# Nanobody substitutions against ribosomal protein bS6

The target is small ribosomal subunit protein bS6 from Spirochaetales.

Target sequence: MRKYEFMVVFNTNEDKYNAGLESVKKILSDAGVVVEEEKPYGDRDLCYEIKKEKKGRYILFNIQAAPEKIIEIDRLVKLNTNVLTFMFVRVEK

Starting nanobody, numbered sequentially along the chain: QVQLQESGGGLVQTGGSLRLSCKASGRTFSIKAMAWSRQAPGKQREFVASIERSDGRTYYSGSVKGRFTVSRDNAKETVYLQMNDLKPEDSAVYYCAASRFAIASSDDDFYDYWGRGTQVTVSS

Modelled complex:
């Protein structure tokens, strides 16, 4: 198990946000991910449009995950239309 | 952890040019994006430009687009801001910033590391 910072940018429409958040949490749970912290980073203006959106709702997940699961999570989250973009950052020792 | 050092500020006439540099040192492998912001006296700090580490994608505020160019030398861990056609309203302290995330935000609290700033003064 390794520590990751997982930043996800959701649609700001409340229904789409809730659906996207629920889907991401399920993906993490199914992959055996331990969520240490879920930090809201707020609704922010994007530097460029993503999926026709000019704003995004940023959530940071501080997680522990098996490194081999990150590829699977990446692929599944990419399929979520309510997620505008996301990024994993491995926490180095 | 990460230290940022700006240089290249100074006094310049309206219509002139300056090139700012920001050298990153320390644990620079964790940096995914670097940016420039500026703060004039009595004003809030405002985003100027940014560059992503991986693909070199750049973003500019509307007030500087077409006049300023951000670029990066990855080997030197240095980001540059070429400022052309300077105007008195460009006078400010210019700050270098860096983030561990390369995700499309111009907000100040998105950046983890900040330099001390360098003064740019444009005389009329």
């Amino acid at each position: 198990m390794r520590k990751y910072e997982f930043m996800v940018v959701f649609n700001t429409n409340e229904d789409k946000y809730n659906a996207g958040l629920e889907s991401v949490k399920k993906i993490l749970s199914d992959a055996g991910v331990v969520v240490e912290e879920e930090k809201p980073y707020g609704d922010r203006d994007l530097c460029y449009e993503i999926k026709k959106e000019k704003k995004g709702r940023y959530i940071l997940f501080n997680i522990q995950a098996a490194p081999e699961k990150i590829i699977e999570i990446d692929r599944l989250v990419k399929l979520n239309t309510n997620v505008l973009t996301f990024m994993f950052v491995r926490v180095e020792k | 952890q990460v230290q940022l050092q700006e240089s290249g500020g100074g006094l310049v006439q309206t219509g002139g040019s300056l090139r700012l540099s920001c050298k990153a040192s320390g644990r620079t492998f964790s940096i995914k994006a670097m940016a420039w912001s500026r703060q004039a006296p009595g004003k809030q700090r405002e985003f100027v430009a940014s560059i992503e580490r991986s693909d070199g994608r750049t973003y500019y505020s509307g007030s500087v687009k077409g006049r300023f160019t951000v670029s990066r030398d990855n080997a030197k861990e240095t980001v540059y801001l070429q400022m052309n056609d300077l105007k008195p309203e460009d006078s400010a302290v210019y700050y270098c910033a860096a983030s561990r995330f390369a995700i499309a935000s111009s907000d100040d609290d998105f950046y983890d590391y900040w330099g001390r700033g360098t003064q740019v003064t444009v005389s009329s």

All structures and binding outcomes here are computed predictions, and none comes from an experiment.

## Round 1: Asp107 to Val

What does valine at position 107, in the binder's CDR3 loop, do to binding?

Prediction: It is expected to hurt badly. Asp107 lies against the target's Arg44 and forms a salt bridge with it, which uncharged valine cannot do. The variant has no reliable pose, so blaming the missing charge is an inference.

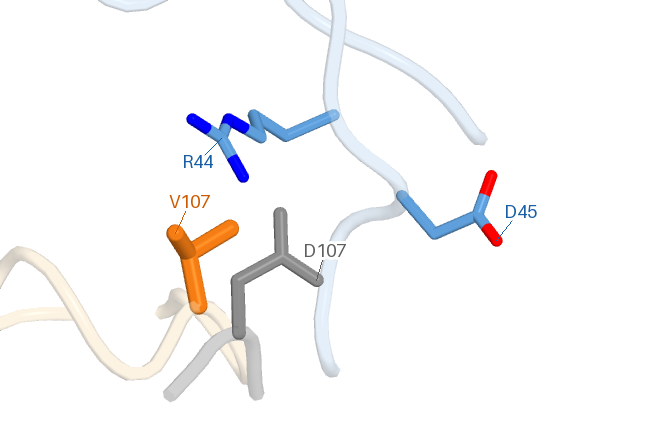
Asp107 to Val near the target's Arg44 and Asp45, with the old side chain gray, the new one orange and target residues blue. In every panel, a dashed line is a polar contact in that particular model; the text counts only contacts that most of the models share.

## Round 2: Tyr59 to Asp

How does aspartate fare in place of this CDR2 tyrosine?

Prediction: It underperforms in silico. Tyr59 rests on Cys47 and Tyr48 in a target loop. The variant cannot be placed with confidence, but a short, charged side chain is probably a poor substitute for a broad ring on that surface.

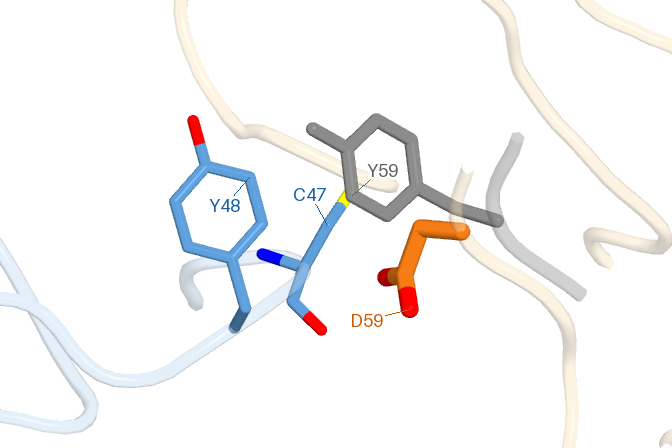
Tyr59 to Asp beside the target's Cys47 and Tyr48.

## Round 3: Phe110 to Tyr

What follows from adding a hydroxyl to this CDR3 ring?

Prediction: The substitution is predicted to be deleterious. Phe110 sits against the target's Tyr58, whereas the variant's binding geometry is uncertain. The hydroxyl may lack room or a hydrogen-bonding partner.

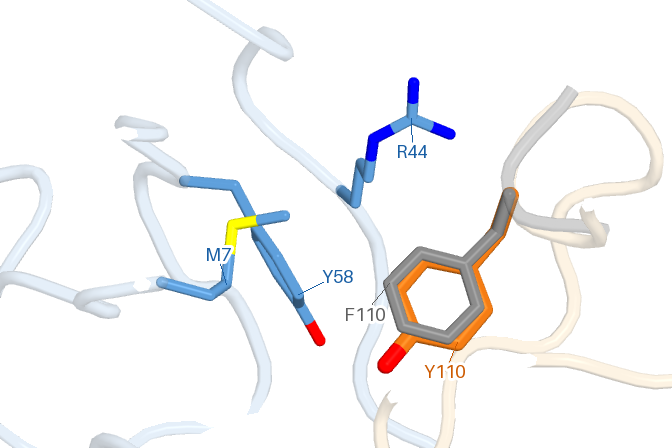
Phe110 to Tyr with the target's Met7, Arg44 and Tyr58.

## Round 4: Ala104 to Leu

How does a larger hydrophobic side chain affect this CDR3 position?

Prediction: It is predicted to be neutral, and the parent sequence stays. Both residues touch the target's Cys47 and share a backbone hydrogen bond with it. Leucine gives up alanine's contact with the target's Tyr48 and its backbone hydrogen bond to Tyr58, so the added bulk brings no new partner.

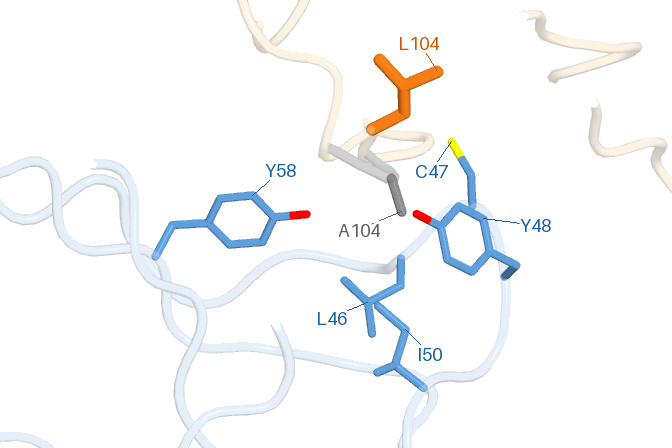
Ala104 to Leu among the target's Leu46, Cys47, Tyr48, Ile50 and Tyr58.

## Round 5: Arg100 to Gln

What happens when this CDR3 arginine becomes glutamine?

Prediction: Predicted affinity decreases. Arg100 contacts the target's Glu5 and forms a salt bridge with it. Glutamine cannot supply that charge, although without a trustworthy pose it is unclear whether this explains the result.

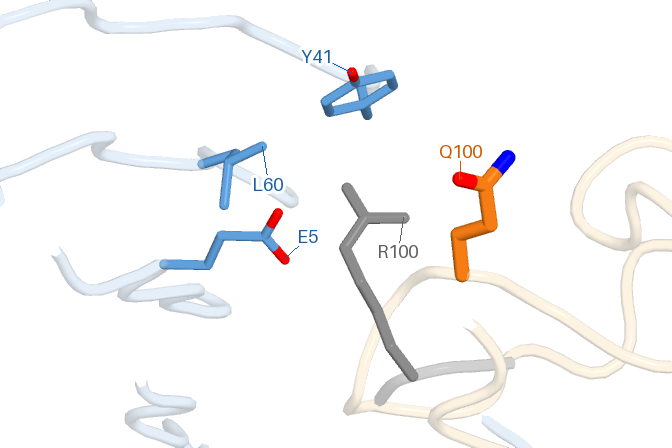
Arg100 to Gln near the target's Glu5, Tyr41 and Leu60.

## Round 6: Arg100 to Asn

How does asparagine fare at the same position?

Prediction: It outperforms arginine in silico and joins the parent sequence. Asn100 only grazes the target's Glu5, but the interface rearranges. The binder's Lys32 takes over the salt bridge to Glu5, its Glu52 meets the target's Met87, and its Arg57 hydrogen-bonds to the target's Thr85. Meanwhile the binder's Phe101 loses contact with the target's Glu5, Met87 and Val89.

The benefit probably comes from this new arrangement. Glutamine also removes the charge yet fares worse, so charge removal alone cannot be the reason.

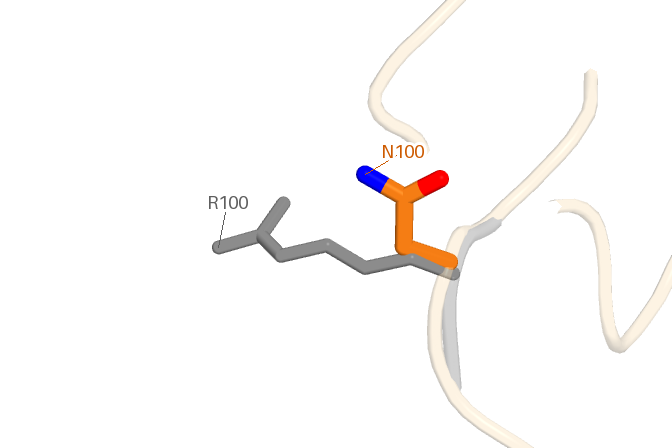
Arg100 to Asn, with the earlier binder overlaid on the new pose and no target residue near enough to draw.

## Round 7: Glu52 to Ser

What is the effect of shortening this CDR2 side chain?

Prediction: Serine is inferior by the score. Glu52 lies against the target's Met87, which serine hardly reaches, and the binder's Ile103 also loses a backbone hydrogen bond to the target's Tyr58. Because methionine is uncharged, glutamate's reach may matter more than its charge.

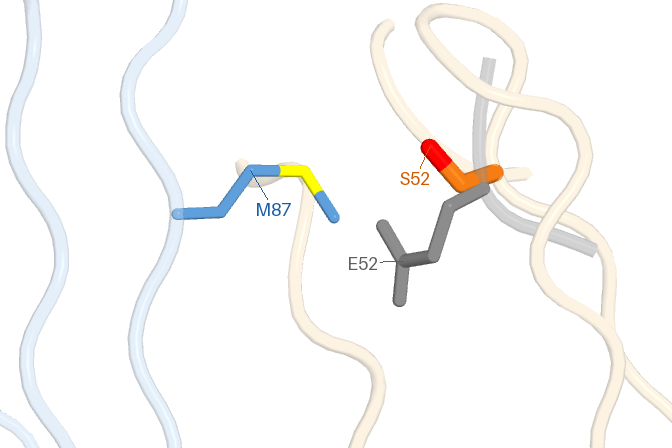
Glu52 to Ser next to the target's Met87.

## Round 8: Phe110 to Asn

How does a small amide compare with this CDR3 ring?

Prediction: Predicted affinity decreases sharply. In the parent sequence, Phe110 now contacts both Arg44 and Tyr58 of the target. No dependable pose emerges for asparagine, which presumably offers too little nonpolar surface to cover them.

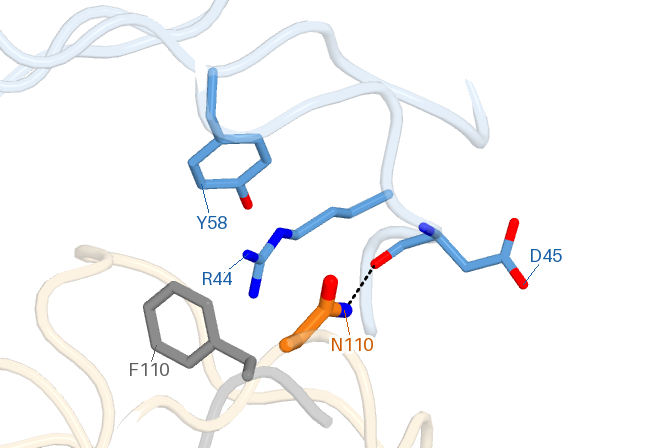
Phe110 to Asn with the target's Arg44, Asp45 and Tyr58.

## Round 9: Ala104 to Gly

What does removing this CDR3 methyl group do?

Prediction: It is expected to help, and Gly104 is carried forward. Ala104 makes a backbone hydrogen bond to the target's Tyr58, while glycine only brushes Cys47 and Tyr58. These contacts do not explain the gain. Glycine permits backbone angles that other residues resist, which may let the loop settle more comfortably.

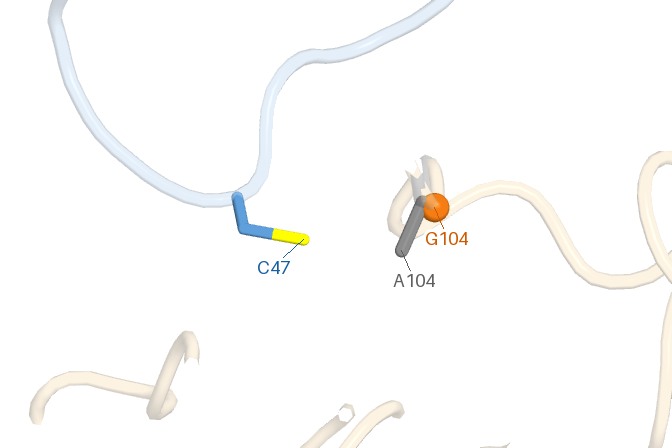
Ala104 to Gly beside the target's Cys47.

## Round 10: Gly104 to Ile

How does a branched side chain fare at this site?

Prediction: It underperforms by a wide margin in silico. Gly104 makes only faint contact with the target's Cys47 and Tyr58, and the variant has no credible pose. Isoleucine may restrict the loop's present shape, though leucine's earlier neutrality shows that bulk is not penalized in every setting.

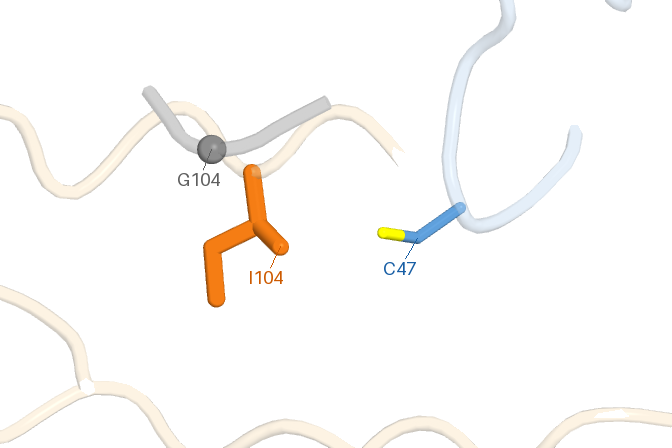
Gly104 to Ile beside the target's Cys47.

## Round 11: Lys32 to Gln

What happens when this CDR1 lysine gives way to a neutral amide?

Prediction: The change is predicted to be strongly deleterious. Lys32 forms a salt bridge with the target's Glu5 and leans on its Val89. The variant's pose is unresolved, but with Arg100 already gone, Glu5 plausibly depends on this lysine for a positive partner.

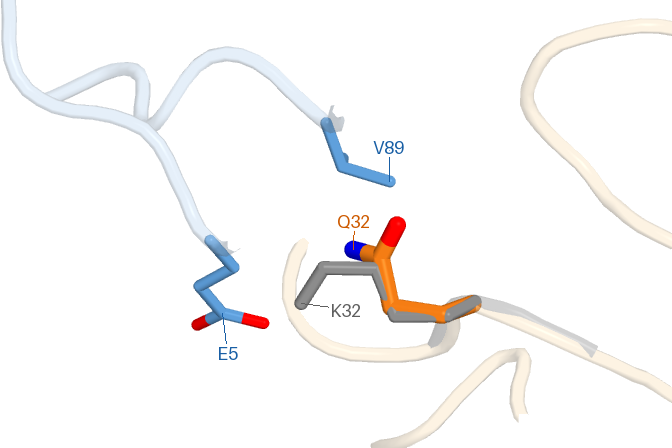
Lys32 to Gln, with the variant overlaid on the earlier pose near the target's Glu5 and Val89.

## Round 12: Phe101 to Leu

How does leucine compare with phenylalanine at this CDR3 position?

Prediction: Leucine is superior by the score and enters the parent sequence. Phe101 touches the target's Met7, Tyr41 and Leu60, and leucine keeps only Met7 and Tyr41. Losing a contact does not account for the improvement. A smaller, more flexible hydrophobic side chain may simply fit these strand residues with less strain.

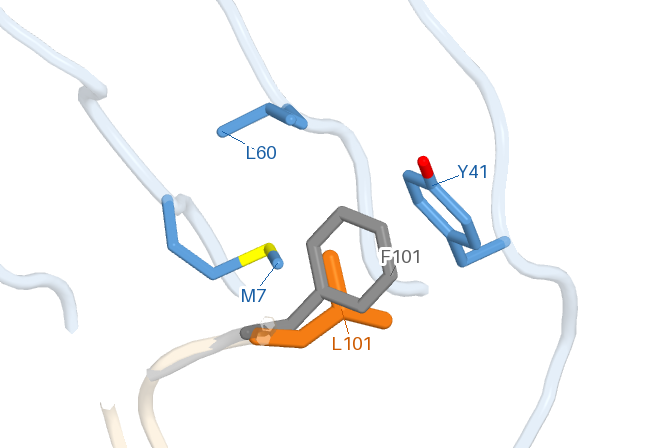
Phe101 to Leu among the target's Met7, Tyr41 and Leu60.

## Round 13: Phe110 to Met

What does a flexible hydrophobic side chain do in place of this ring?

Prediction: It is expected to hurt considerably. Methionine retains both contacts, with the target's Arg44 and Tyr58, but the binder's Ser105 no longer lies against Arg44. Together with the tyrosine and asparagine results, this suggests that the site prefers a flat, wholly nonpolar ring, which may also support the surrounding loop.

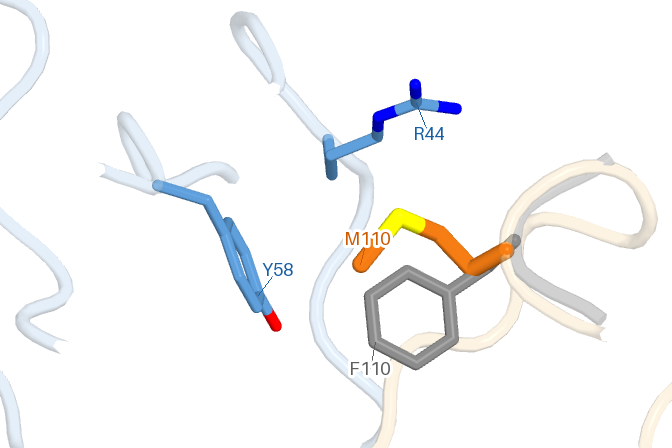
Phe110 to Met with the target's Arg44 and Tyr58.

## Round 14: Asp107 to Trp

How does a large aromatic residue fare at this CDR3 position?

Prediction: It is far inferior by the score. Asp107 now pairs its contact and salt bridge at the target's Arg44 with a hydrogen bond to the backbone of Asp45, despite lying near that residue's negative charge. Tryptophan yields no reliable pose and, like valine, probably suffers from lacking the carboxylate.

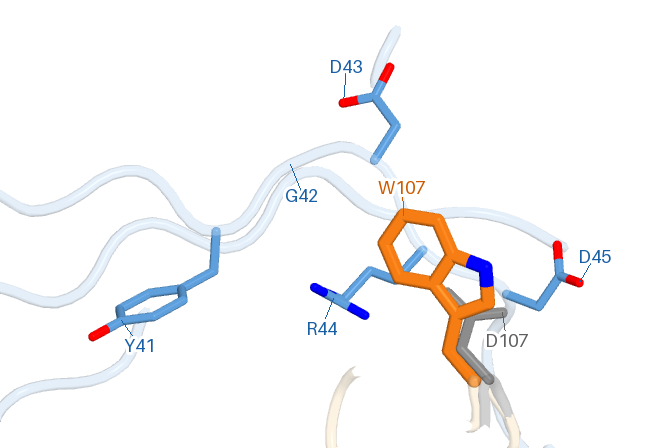
Asp107 to Trp, with the variant overlaid on the earlier pose beside target residues Tyr41 through Asp45.

## Round 15: Ser105 to Thr

What is the effect of an extra methyl group on this CDR3 serine?

Prediction: Threonine underperforms in silico. Ser105 touches the target's Arg44 and hydrogen-bonds to the backbone of Asp45. Threonine keeps Arg44 and adds the target's Tyr58, but loses the hydrogen bond. The binder's Asp107 also loses its bond to the Asp45 backbone, and its Phe110 leaves Arg44. The branch appears to disturb a closely fitted network.

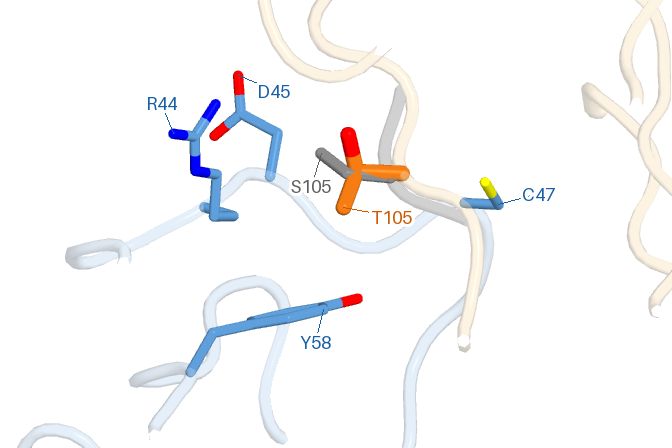
Ser105 to Thr among the target's Arg44, Asp45, Cys47 and Tyr58.

## Round 16: Ala102 to Val

What follows from enlarging this CDR3 alanine?

Prediction: Predicted affinity decreases steeply. Ala102 lightly touches the target's Met7, Tyr58, Met87 and Val89, while valine makes fuller contact with Met7 and Met87. That added contact does not explain the loss. Valine may be too wide to let the rest of the loop sit properly.

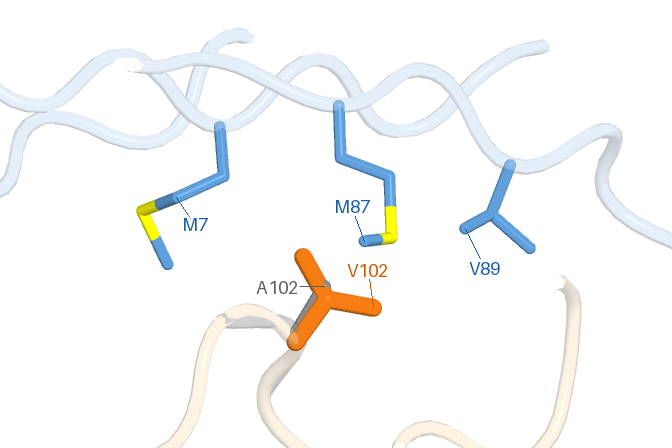
Ala102 to Val near the target's Met7, Met87 and Val89.

## Round 17: Ser105 to Val

How does a nonpolar side chain compare with serine here?

Prediction: Valine is predicted to be highly deleterious. Like threonine, it touches the target's Arg44 and Tyr58 without serine's hydrogen bond to the Asp45 backbone. The binder's Asp107 also stops packing against Arg44. Valine has the branch and no hydroxyl, which may be why it costs more than threonine.

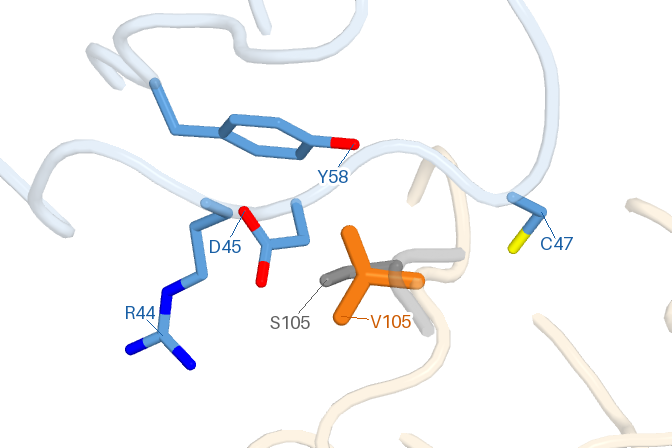
Ser105 to Val among the target's Arg44, Asp45, Cys47 and Tyr58.

## Round 18: Asp107 to Pro

What does proline do at this CDR3 position?

Prediction: It is expected to hurt greatly. Proline has no carboxylate to reproduce aspartate's bonds with the target's Arg44 and the Asp45 backbone, and it constrains the loop. Its pose is uncertain, but the missing acid group is what it shares with valine and tryptophan.

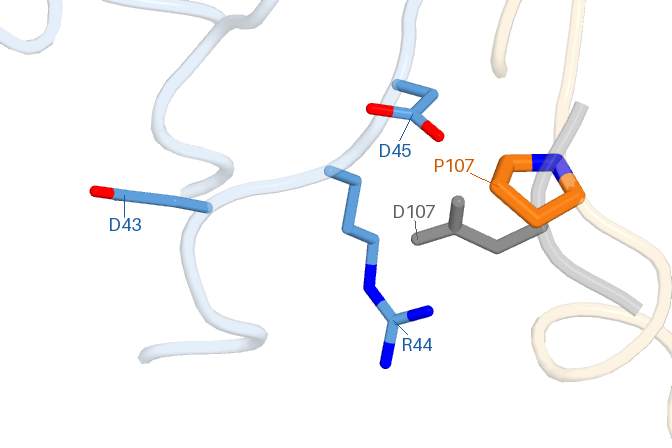
Asp107 to Pro, with the variant overlaid on the earlier pose near the target's Asp43, Arg44 and Asp45.

## Round 19: Gly104 to Leu

How does leucine fare at position 104 in the current parent sequence?

Prediction: It is markedly inferior by the score. Glycine just skims the target's Cys47 and Tyr58, and the leucine variant cannot be positioned confidently. Leucine matches alanine in round 4, but here it replaces glycine in a loop that also carries Asn100 and Leu101. A substitution's effect seems to depend on its surroundings.

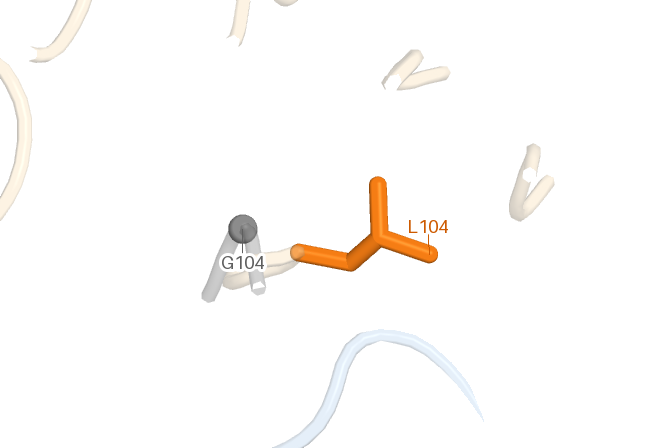
Gly104 to Leu, with the variant overlaid on the earlier pose and no target residue near enough to draw.

## The resulting design

The best design overall carries Arg100 to Asn, Phe101 to Leu and Ala104 to Gly. It far outperforms the starting nanobody in silico, and its interface is modelled with confidence.

Final sequence: QVQLQESGGGLVQTGGSLRLSCKASGRTFSIKAMAWSRQAPGKQREFVASIERSDGRTYYSGSVKGRFTVSRDNAKETVYLQMNDLKPEDSAVYYCAASNLAIGSSDDDFYDYWGRGTQVTVSS

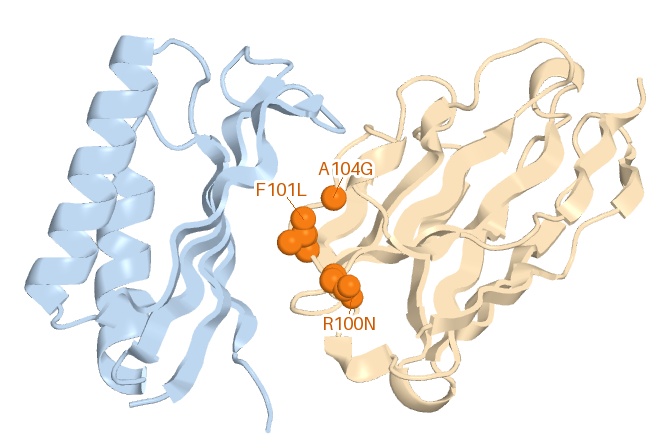
The whole final complex, with the target pale blue, the binder pale orange and the side chains that differ from the start as orange spheres.

## What this target wants from a binder

The predictions favor a compact CDR3 that lays hydrophobic side chains across the target's strands. The binder's Leu101 meets Met7 and Tyr41, and its Phe110 covers Arg44 and Tyr58. Its Ile103, never substituted, spans Met7, Val9, Tyr58, Thr85, Phe86 and Met87.

Around that core, they favor precise polar pairing. The target's Arg44 takes an aspartate at binder position 107, with a further salt bridge from the untested Asp109. The target's Asp45 backbone suits a serine at 105, and its Glu5 suits a lysine at 32 once position 100 is asparagine. In CDR2, the favored residues are Tyr59 against the target's Cys47 and Tyr48, and Glu52 against its Met87.

The predictions argue against branching at binder positions 102 and 105, bulk at 104 in the final loop, and trading Phe110 for tyrosine, asparagine or methionine. They also disfavor removing the charge at 32 or 107. All the retained substitutions shrink a side chain, which suggests that a well-seated loop matters more here than added contact.